Researcher: How does a binder cover exposed phenylalanines while accommodating the charged side chains and loop backbone around them? That is the problem at this site on Immunity protein 53 of a polymorphic toxin system from Actinoplanes.

The target sequence: MAMTESQQRWEAWFDAFTRIRDAWPERVEPPCPDGDGGRLHITYTGSPESRIGFATLWCDAAHDGIFLSRVGIPEDAEMLSFDATPEERAAVIPEIRLIPPDPYDG

The starting nanobody: QVQLVESGGGLVQAGGSLRLSCAASGFTFSFNFIAWFRRAPGKEREFVAAIFLIGDSTFYTDSVKGRFTISRDHAKNTVSLQMNSLRPEDTAVYYCATYDAARSRFYWGQGTRVTVSA

A model of the two together, with the target as the first chain:
Amino acid sequence: MAMTESQQRWEAWFDAFTRIRDAWPERVEPPCPDGDGGRLHITYTGSPESRIGFATLWCDAAHDGIFLSRVGIPEDAEMLSFDATPEERAAVIPEIRLIPPDPYDG
Amino acid sequence: QVQLVESGGGLVQAGGSLRLSCAASGFTFSFNFIAWFRRAPGKEREFVAAIFLIGDSTFYTDSVKGRFTISRDHAKNTVSLQMNSLRPEDTAVYYCATYDAARSRFYWGQGTRVTVSA
Repeated sequence: MAMTESQQRWEAWFDAFTRIRDAWPERVEPPCPDGDGGRLHITYTGSPESRIGFATLWCDAAHDGIFLSRVGIPEDAEMLSFDATPEERAAVIPEIRLIPPDPYDG
Repeated sequence: QVQLVESGGGLVQAGGSLRLSCAASGFTFSFNFIAWFRRAPGKEREFVAAIFLIGDSTFYTDSVKGRFTISRDHAKNTVSLQMNSLRPEDTAVYYCATYDAARSRFYWGQGTRVTVSA
């Protein structure tokens, strides 16, 4: 069954996320999925005790990005606390143009 | 504008139950979860429980697993925290919070006080 263009875009972003997470602690930089010439960034937010939380993956040229809920955060990867202040979060993540997930993720 | 209004706090004896509610409005698709946090006297605010707005999956801090249940009423746009087997250590101001993934920002309610007496 063929995926829509929207599903194909989401899957490319998800694949980039999995490559970064699964390579940790090796730092890999897949190209930005939309080819905007920027660099790809990931920020985890979660509980250090459970290492479960969410991730934001975004490109710094167009500021497009995805949000991934219910992710496991790799051992020793840095994360923001759920209680991080707005200033602490803004120092790490800009406002992004969020790519909506497809219905299967939602 | 996102608005979060907590209710249901009060005084209860240990072993008792309370049900907190969070009336939540003003969401867009960029909002990802509604959560409860609490702040006990003299302590930092800590995560208690969350429900994700897509799929309704839930997460709990270890100290409340099996005793607290977070749930969502889609028709009423409310999120509830059923708190059973309460202990004095659960005494805190409980805050409803949500997260806007596009702005990478939490929004907080004003809090509702829960006091559990021995």

Modeller: Every structure and binding outcome here is computed, not measured. Numbering runs sequentially along each chain, without an antibody scheme.

Researcher: Is F29L/A102F/F106M worth making? Binder Phe29 grazes target Leu98 and Pro100, Ala102 shares a backbone hydrogen bond with target Ile96, and Phe106 rests on target Phe82.

Modeller: Probably not; predicted binding falls sharply, with no reliable pose. Crowding at 102 or lost ring packing at 106 could be responsible.

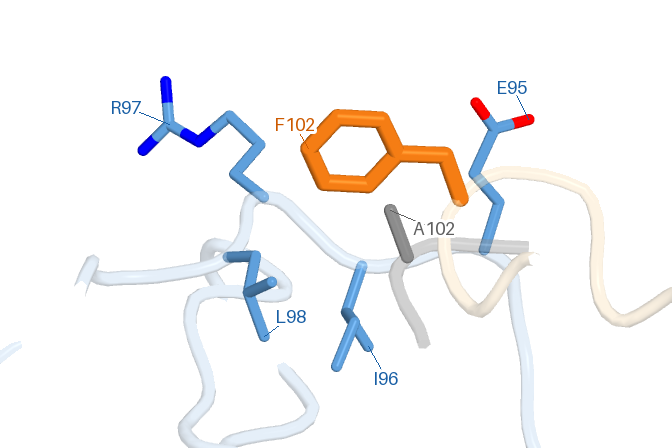
A102F overlaid on the earlier pose, with the old side chain gray, the new orange, and target Glu95, Ile96, Arg97 and Leu98 blue. Here and below, any dashes link polar atoms that lie close in one sampled model; the text counts only contacts that most of the models share.

Researcher: Is S57G/A101E/R103G enhancing, neutral or detrimental? Binder Ser57 hydrogen-bonds to target Arg70, Ala101 touches target Phe67 and Leu98, and Arg103 meets target Glu95.

Modeller: Strongly detrimental, by prediction, and no convincing complex forms. A carboxylate in a hydrophobic patch may be costly, though both glycines also remove contacting side chains.

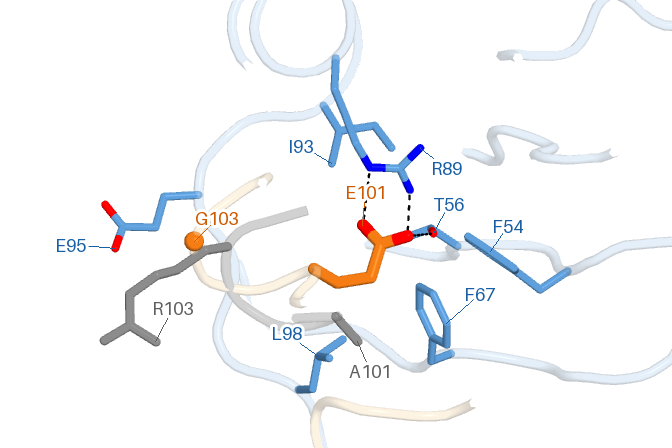
A101E/R103G, with target residues including Phe67, Glu95 and Leu98.

Researcher: Could S30T cost some grip? Binder Ser30, in CDR1, only brushes target Leu98.

Modeller: No, the predicted grip tightens, making this the best design so far. Threonine also just brushes Leu98, so contacts do not explain the gain.

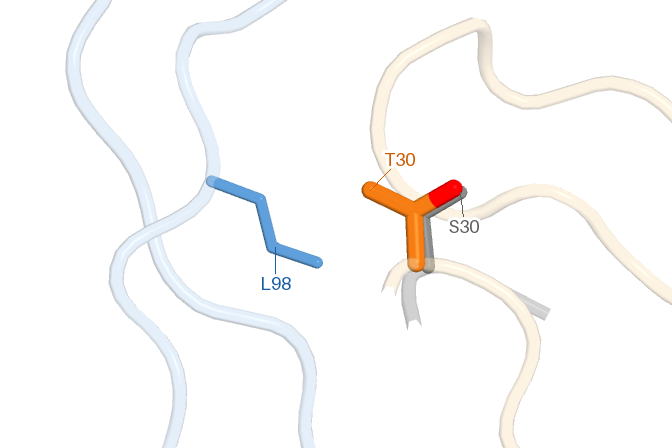
S30T beside target Leu98.

Researcher: Keeping Thr30, how would you characterise Y99H? Binder Tyr99, in CDR3, lies against target Phe54, Phe67 and Arg89, hydrogen-bonding to that arginine.

Modeller: Very unfavourable: modelled binding suffers and placement becomes uncertain. Histidine's smaller, more polar ring probably covers the phenylalanines poorly.

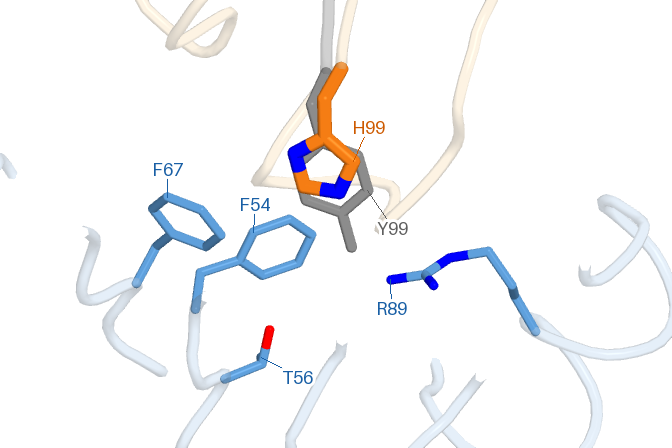
Y99H with target Phe54, Thr56, Phe67 and Arg89.

Researcher: Should S104K bind worse than the best design so far? Binder Ser104 touches target Ile93 and has a backbone hydrogen bond with target Arg89.

Modeller: Yes, far worse in the prediction, with no dependable pose. Lysine may be too long here, and its charge may repel the arginine.

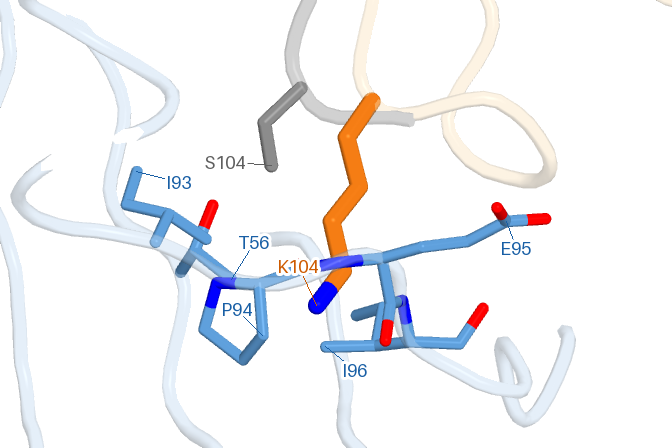
S104K overlaid on the earlier pose, with target Thr56 and Ile93 through Ile96.

Researcher: Is F59Y/Y99F/F106Y worthwhile? Binder Phe59, in CDR2, leans on target Arg70. Tyr99 meets target Phe54, Phe67 and Arg89, while Phe106 now touches target Phe54 and Phe82.

Modeller: Probably not; expected binding drops steeply and the pose is unresolved. Only hydroxyls change, suggesting that their placement matters at one or more of these rings.

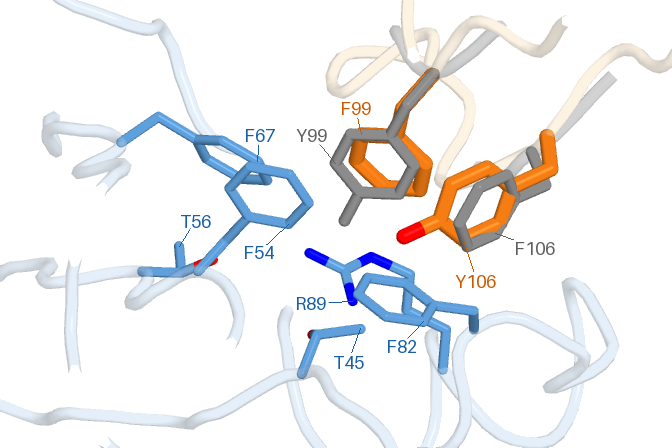
Y99F/F106Y with target residues including Phe54, Phe67, Phe82 and Arg89.

Researcher: Classify F59W/Y99L/R105Y. Binder Phe59 and Tyr99 have those same partners, and Arg105 skims target Pro86.

Modeller: Detrimental to predicted affinity. Trp59 spreads across target Ile52, Gly53, Phe54, Ser69 and Arg70, and Tyr105 settles on target Pro86, but Leu99 keeps only target Phe67. The losses at 99 may outweigh the added contacts.

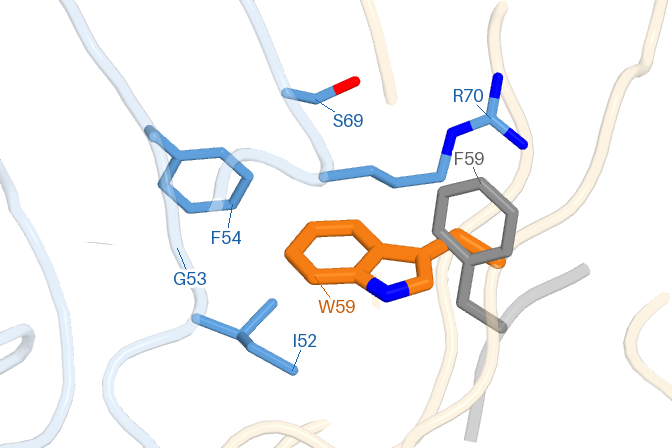
F59W with target Ile52, Gly53, Phe54, Ser69 and Arg70.

Researcher: Could F106Y alone loosen the grip? It alters the binder ring lying against target Phe54 and Phe82.

Modeller: Yes, the modelled grip loosens greatly, leaving no credible pose. The hydroxyl may lack room or be buried without a partner. This substitution could suffice to explain the earlier F59Y/Y99F/F106Y result.

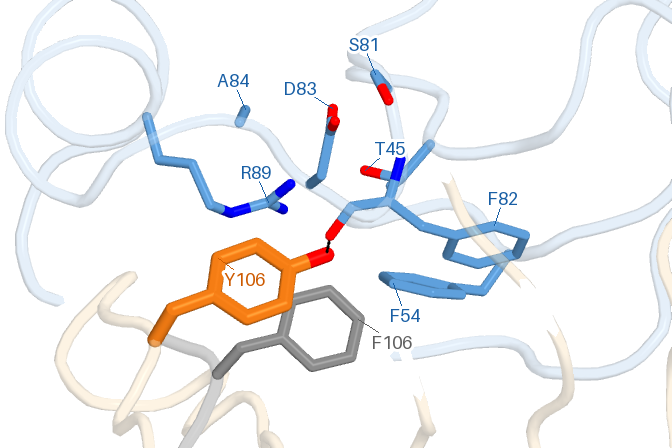
F106Y with target residues including Phe54, Phe82 and Arg89.

Researcher: Characterise G55L/F59I/R103Y. Binder Gly55 has no regular partner, Phe59 contacts target Arg70, and Arg103 contacts target Glu95.

Modeller: Highly unfavourable for computed binding, with no settled arrangement. Losing a flat ring beside arginine, or a positive charge beside glutamate, could hurt, as could restricting CDR2 by replacing glycine.

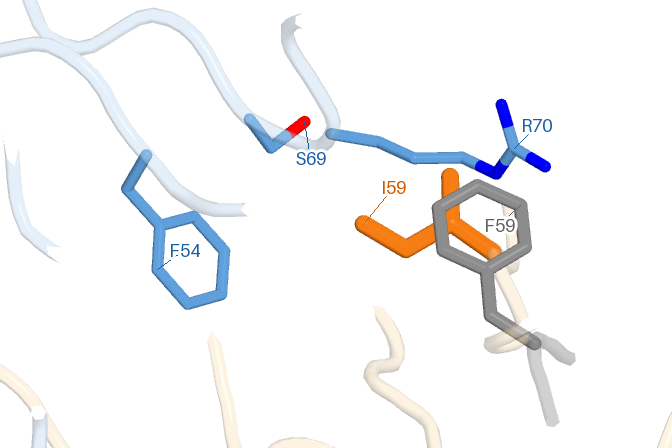
F59I with target Phe54, Ser69 and Arg70.

Researcher: Should I54V/A102S/S104N bind worse? Binder Ile54 now lacks a stable contact, Ala102 pairs with the backbone of target Ile96, and Ser104 meets target Arg89 and Ile93.

Modeller: Yes, it is predicted to bind worse. Val54 remains unengaged, while Ser102 keeps the backbone bond and touches target Leu98. Asn104 hydrogen-bonds to target Arg89 and the backbones of Arg89 and Ile93. However, the pose shifts and binder Arg103 leaves target Glu95, perhaps offsetting those additions.

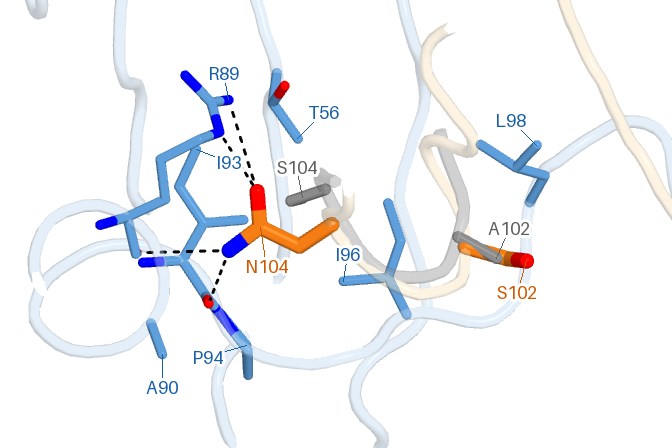
A102S/S104N with target residues including Arg89, Ile93, Ile96 and Leu98.

Researcher: Is T30V/F52L/S104N worth making? Binder Thr30 brushes target Leu98, Phe52 rests on target Ser69, and Ser104 meets target Arg89 and Ile93.

Modeller: Probably, yes. A gain in binding is predicted, and this becomes the best design so far. Asn104 again bonds to target Arg89 and the backbones of Arg89 and Ile93, and packs against both residues. Val30 and Leu52 have no persistent contacts.

The pose shifts, parting binder Phe47 from target Phe82 and binder Arg103 from target Glu95, but also moving binder Glu44 away from the like-charged target Asp83. Less repulsion and more hydrogen bonding may both help. Asn104 also appears in the preceding, poorer design, so it cannot take the credit alone.

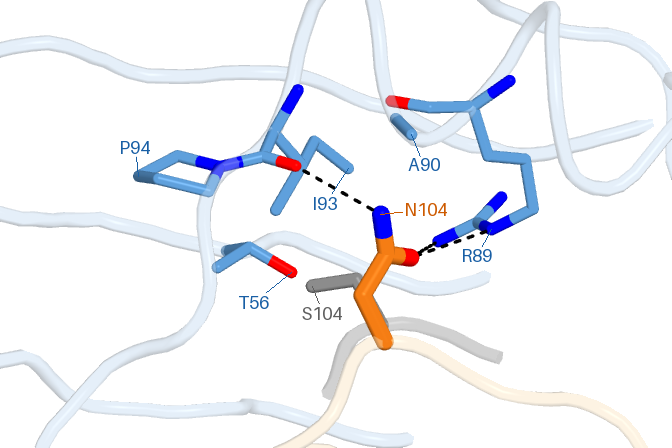
S104N with target Thr56, Arg89, Ala90, Ile93 and Pro94.

Researcher: With those substitutions carried forward, classify F106V. Binder Phe106 now contacts target Phe54, Phe82 and Arg89.

Modeller: Severely detrimental to expected affinity, and no trustworthy pose emerges. Valine is probably too short to span those residues.

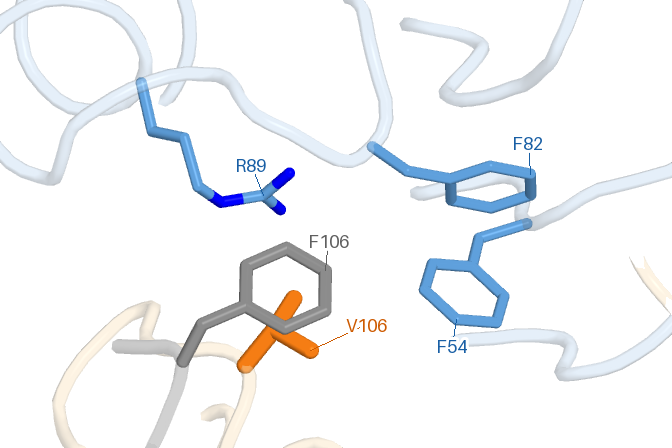
F106V with target Phe54, Phe82 and Arg89.

Researcher: Could Y99F alone cost grip? Binder Tyr99 still lies against target Phe54, Phe67 and Arg89, with a hydrogen bond to the arginine.

Modeller: Yes, the predicted grip loosens. The ring keeps its neighbours but loses that bond. Binder Phe106 also loses target Arg89, although binder Asn32 gains target Phe67. The hydroxyl plausibly holds the arginine in place for both rings.

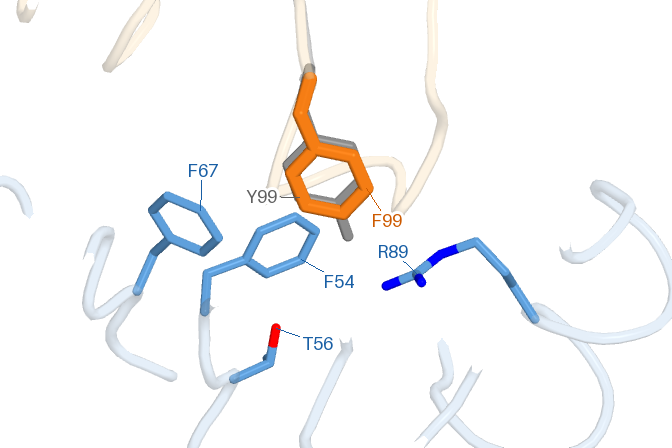
Y99F with target Phe54, Thr56, Phe67 and Arg89.

Researcher: Characterise F59L, which replaces the binder ring against target Arg70.

Modeller: Unfavourable: computed binding suffers. Leucine still reaches Arg70, but an aromatic face probably suits arginine's flat, charged group better.

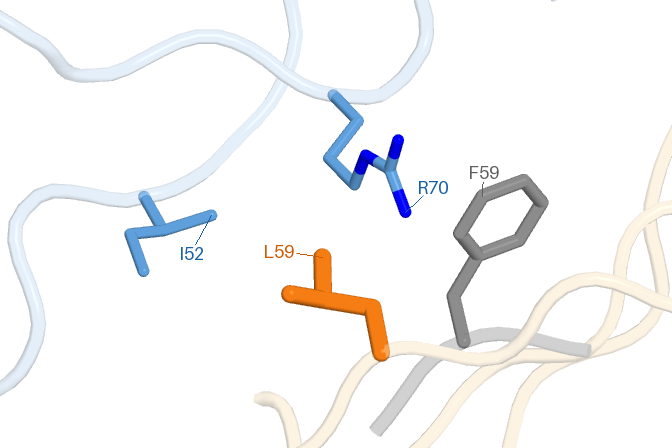
F59L with target Ile52 and Arg70.

Researcher: Should N104W bind worse than the best design so far? Binder Asn104 nestles against target Arg89 and Ile93, hydrogen-bonding to both.

Modeller: Yes, much worse by prediction, with no clear placement. Tryptophan is probably too bulky and cannot reproduce the amide's hydrogen bonds.

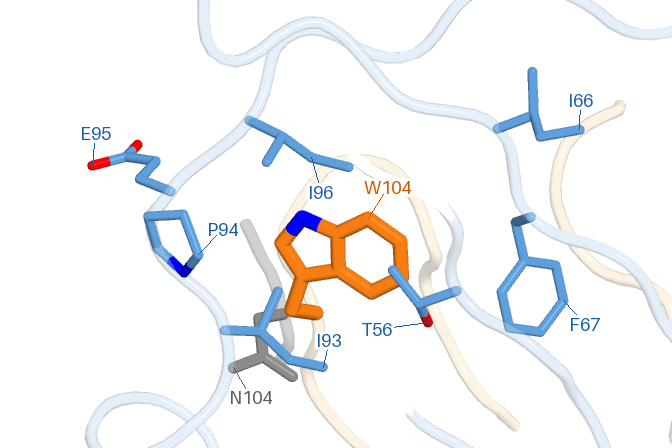
N104W with target residues including Phe67, Ile93 and Ile96.

Researcher: Is F33N/F59Y/Y99F worthwhile? Binder Phe33 touches target Phe54, Phe59 touches target Arg70, and Tyr99 spans target Phe54, Phe67 and Arg89.

Modeller: Probably not; binding is predicted to fall. Asn33 only grazes target Ser69. Tyr59 and Phe99 preserve their packing, but the hydrogen bond from 99 disappears and binder Glu44 again approaches target Asp83. Y99F is unfavourable alone, so the share of the other substitutions is unclear.

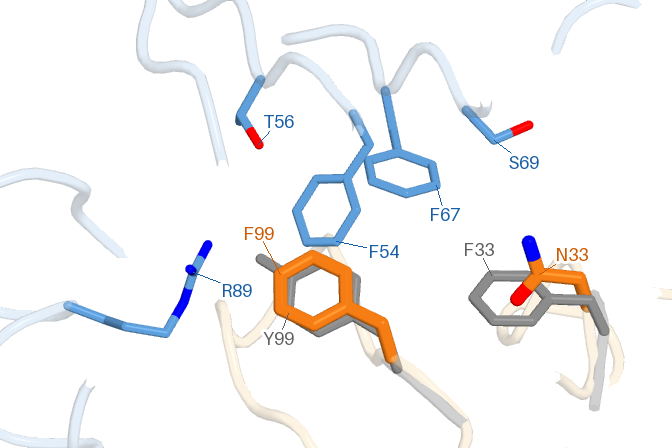
F33N/Y99F with target Phe54, Thr56, Phe67, Ser69 and Arg89.

Researcher: Which design is best overall?

Modeller: The one carrying S30V/F52L/S104N relative to the start. Its predicted binding is far better than the starting nanobody's, with moderate confidence in the interface.

Its sequence: QVQLVESGGGLVQAGGSLRLSCAASGFTFVFNFIAWFRRAPGKEREFVAAILLIGDSTFYTDSVKGRFTISRDHAKNTVSLQMNSLRPEDTAVYYCATYDAARNRFYWGQGTRVTVSA

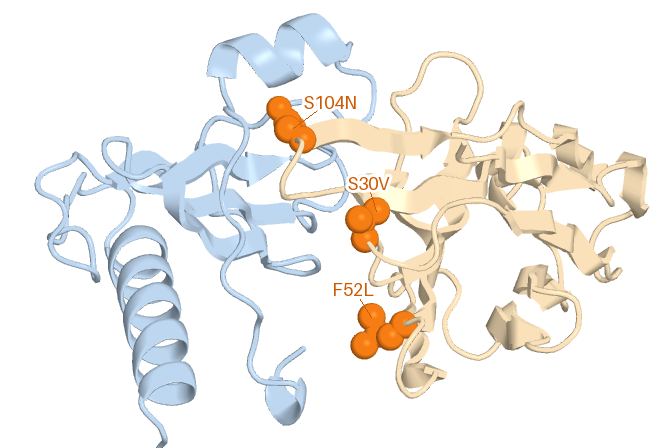
The final complex, with the target pale blue, the binder pale orange, and side chains that differ from the start as orange spheres.

Researcher: What does this target want from a binder?

Modeller: The predictions favour CDR3 rings over target Phe54, Phe67, Phe82 and Arg89: tyrosine at 99, whose hydroxyl bonds to the arginine, and phenylalanine at 106. Binder position 104 suits a compact polar side chain, serine or asparagine, and 59 suits phenylalanine against target Arg70.

Other retained contacts are never tested singly. Binder Ala101 sits against target Phe67 and Leu98, Ala102 pairs with the backbone of target Ile96, and Phe33 covers target Phe54. In the binder's framework, Phe37 meets target Phe82, while Arg39 and Arg45 form salt bridges with target Asp83.

The predictions disfavour histidine or phenylalanine at 99, tyrosine or valine at 106, lysine or tryptophan at 104, and leucine at 59. Keeping binder acids away from target Asp83 may also help.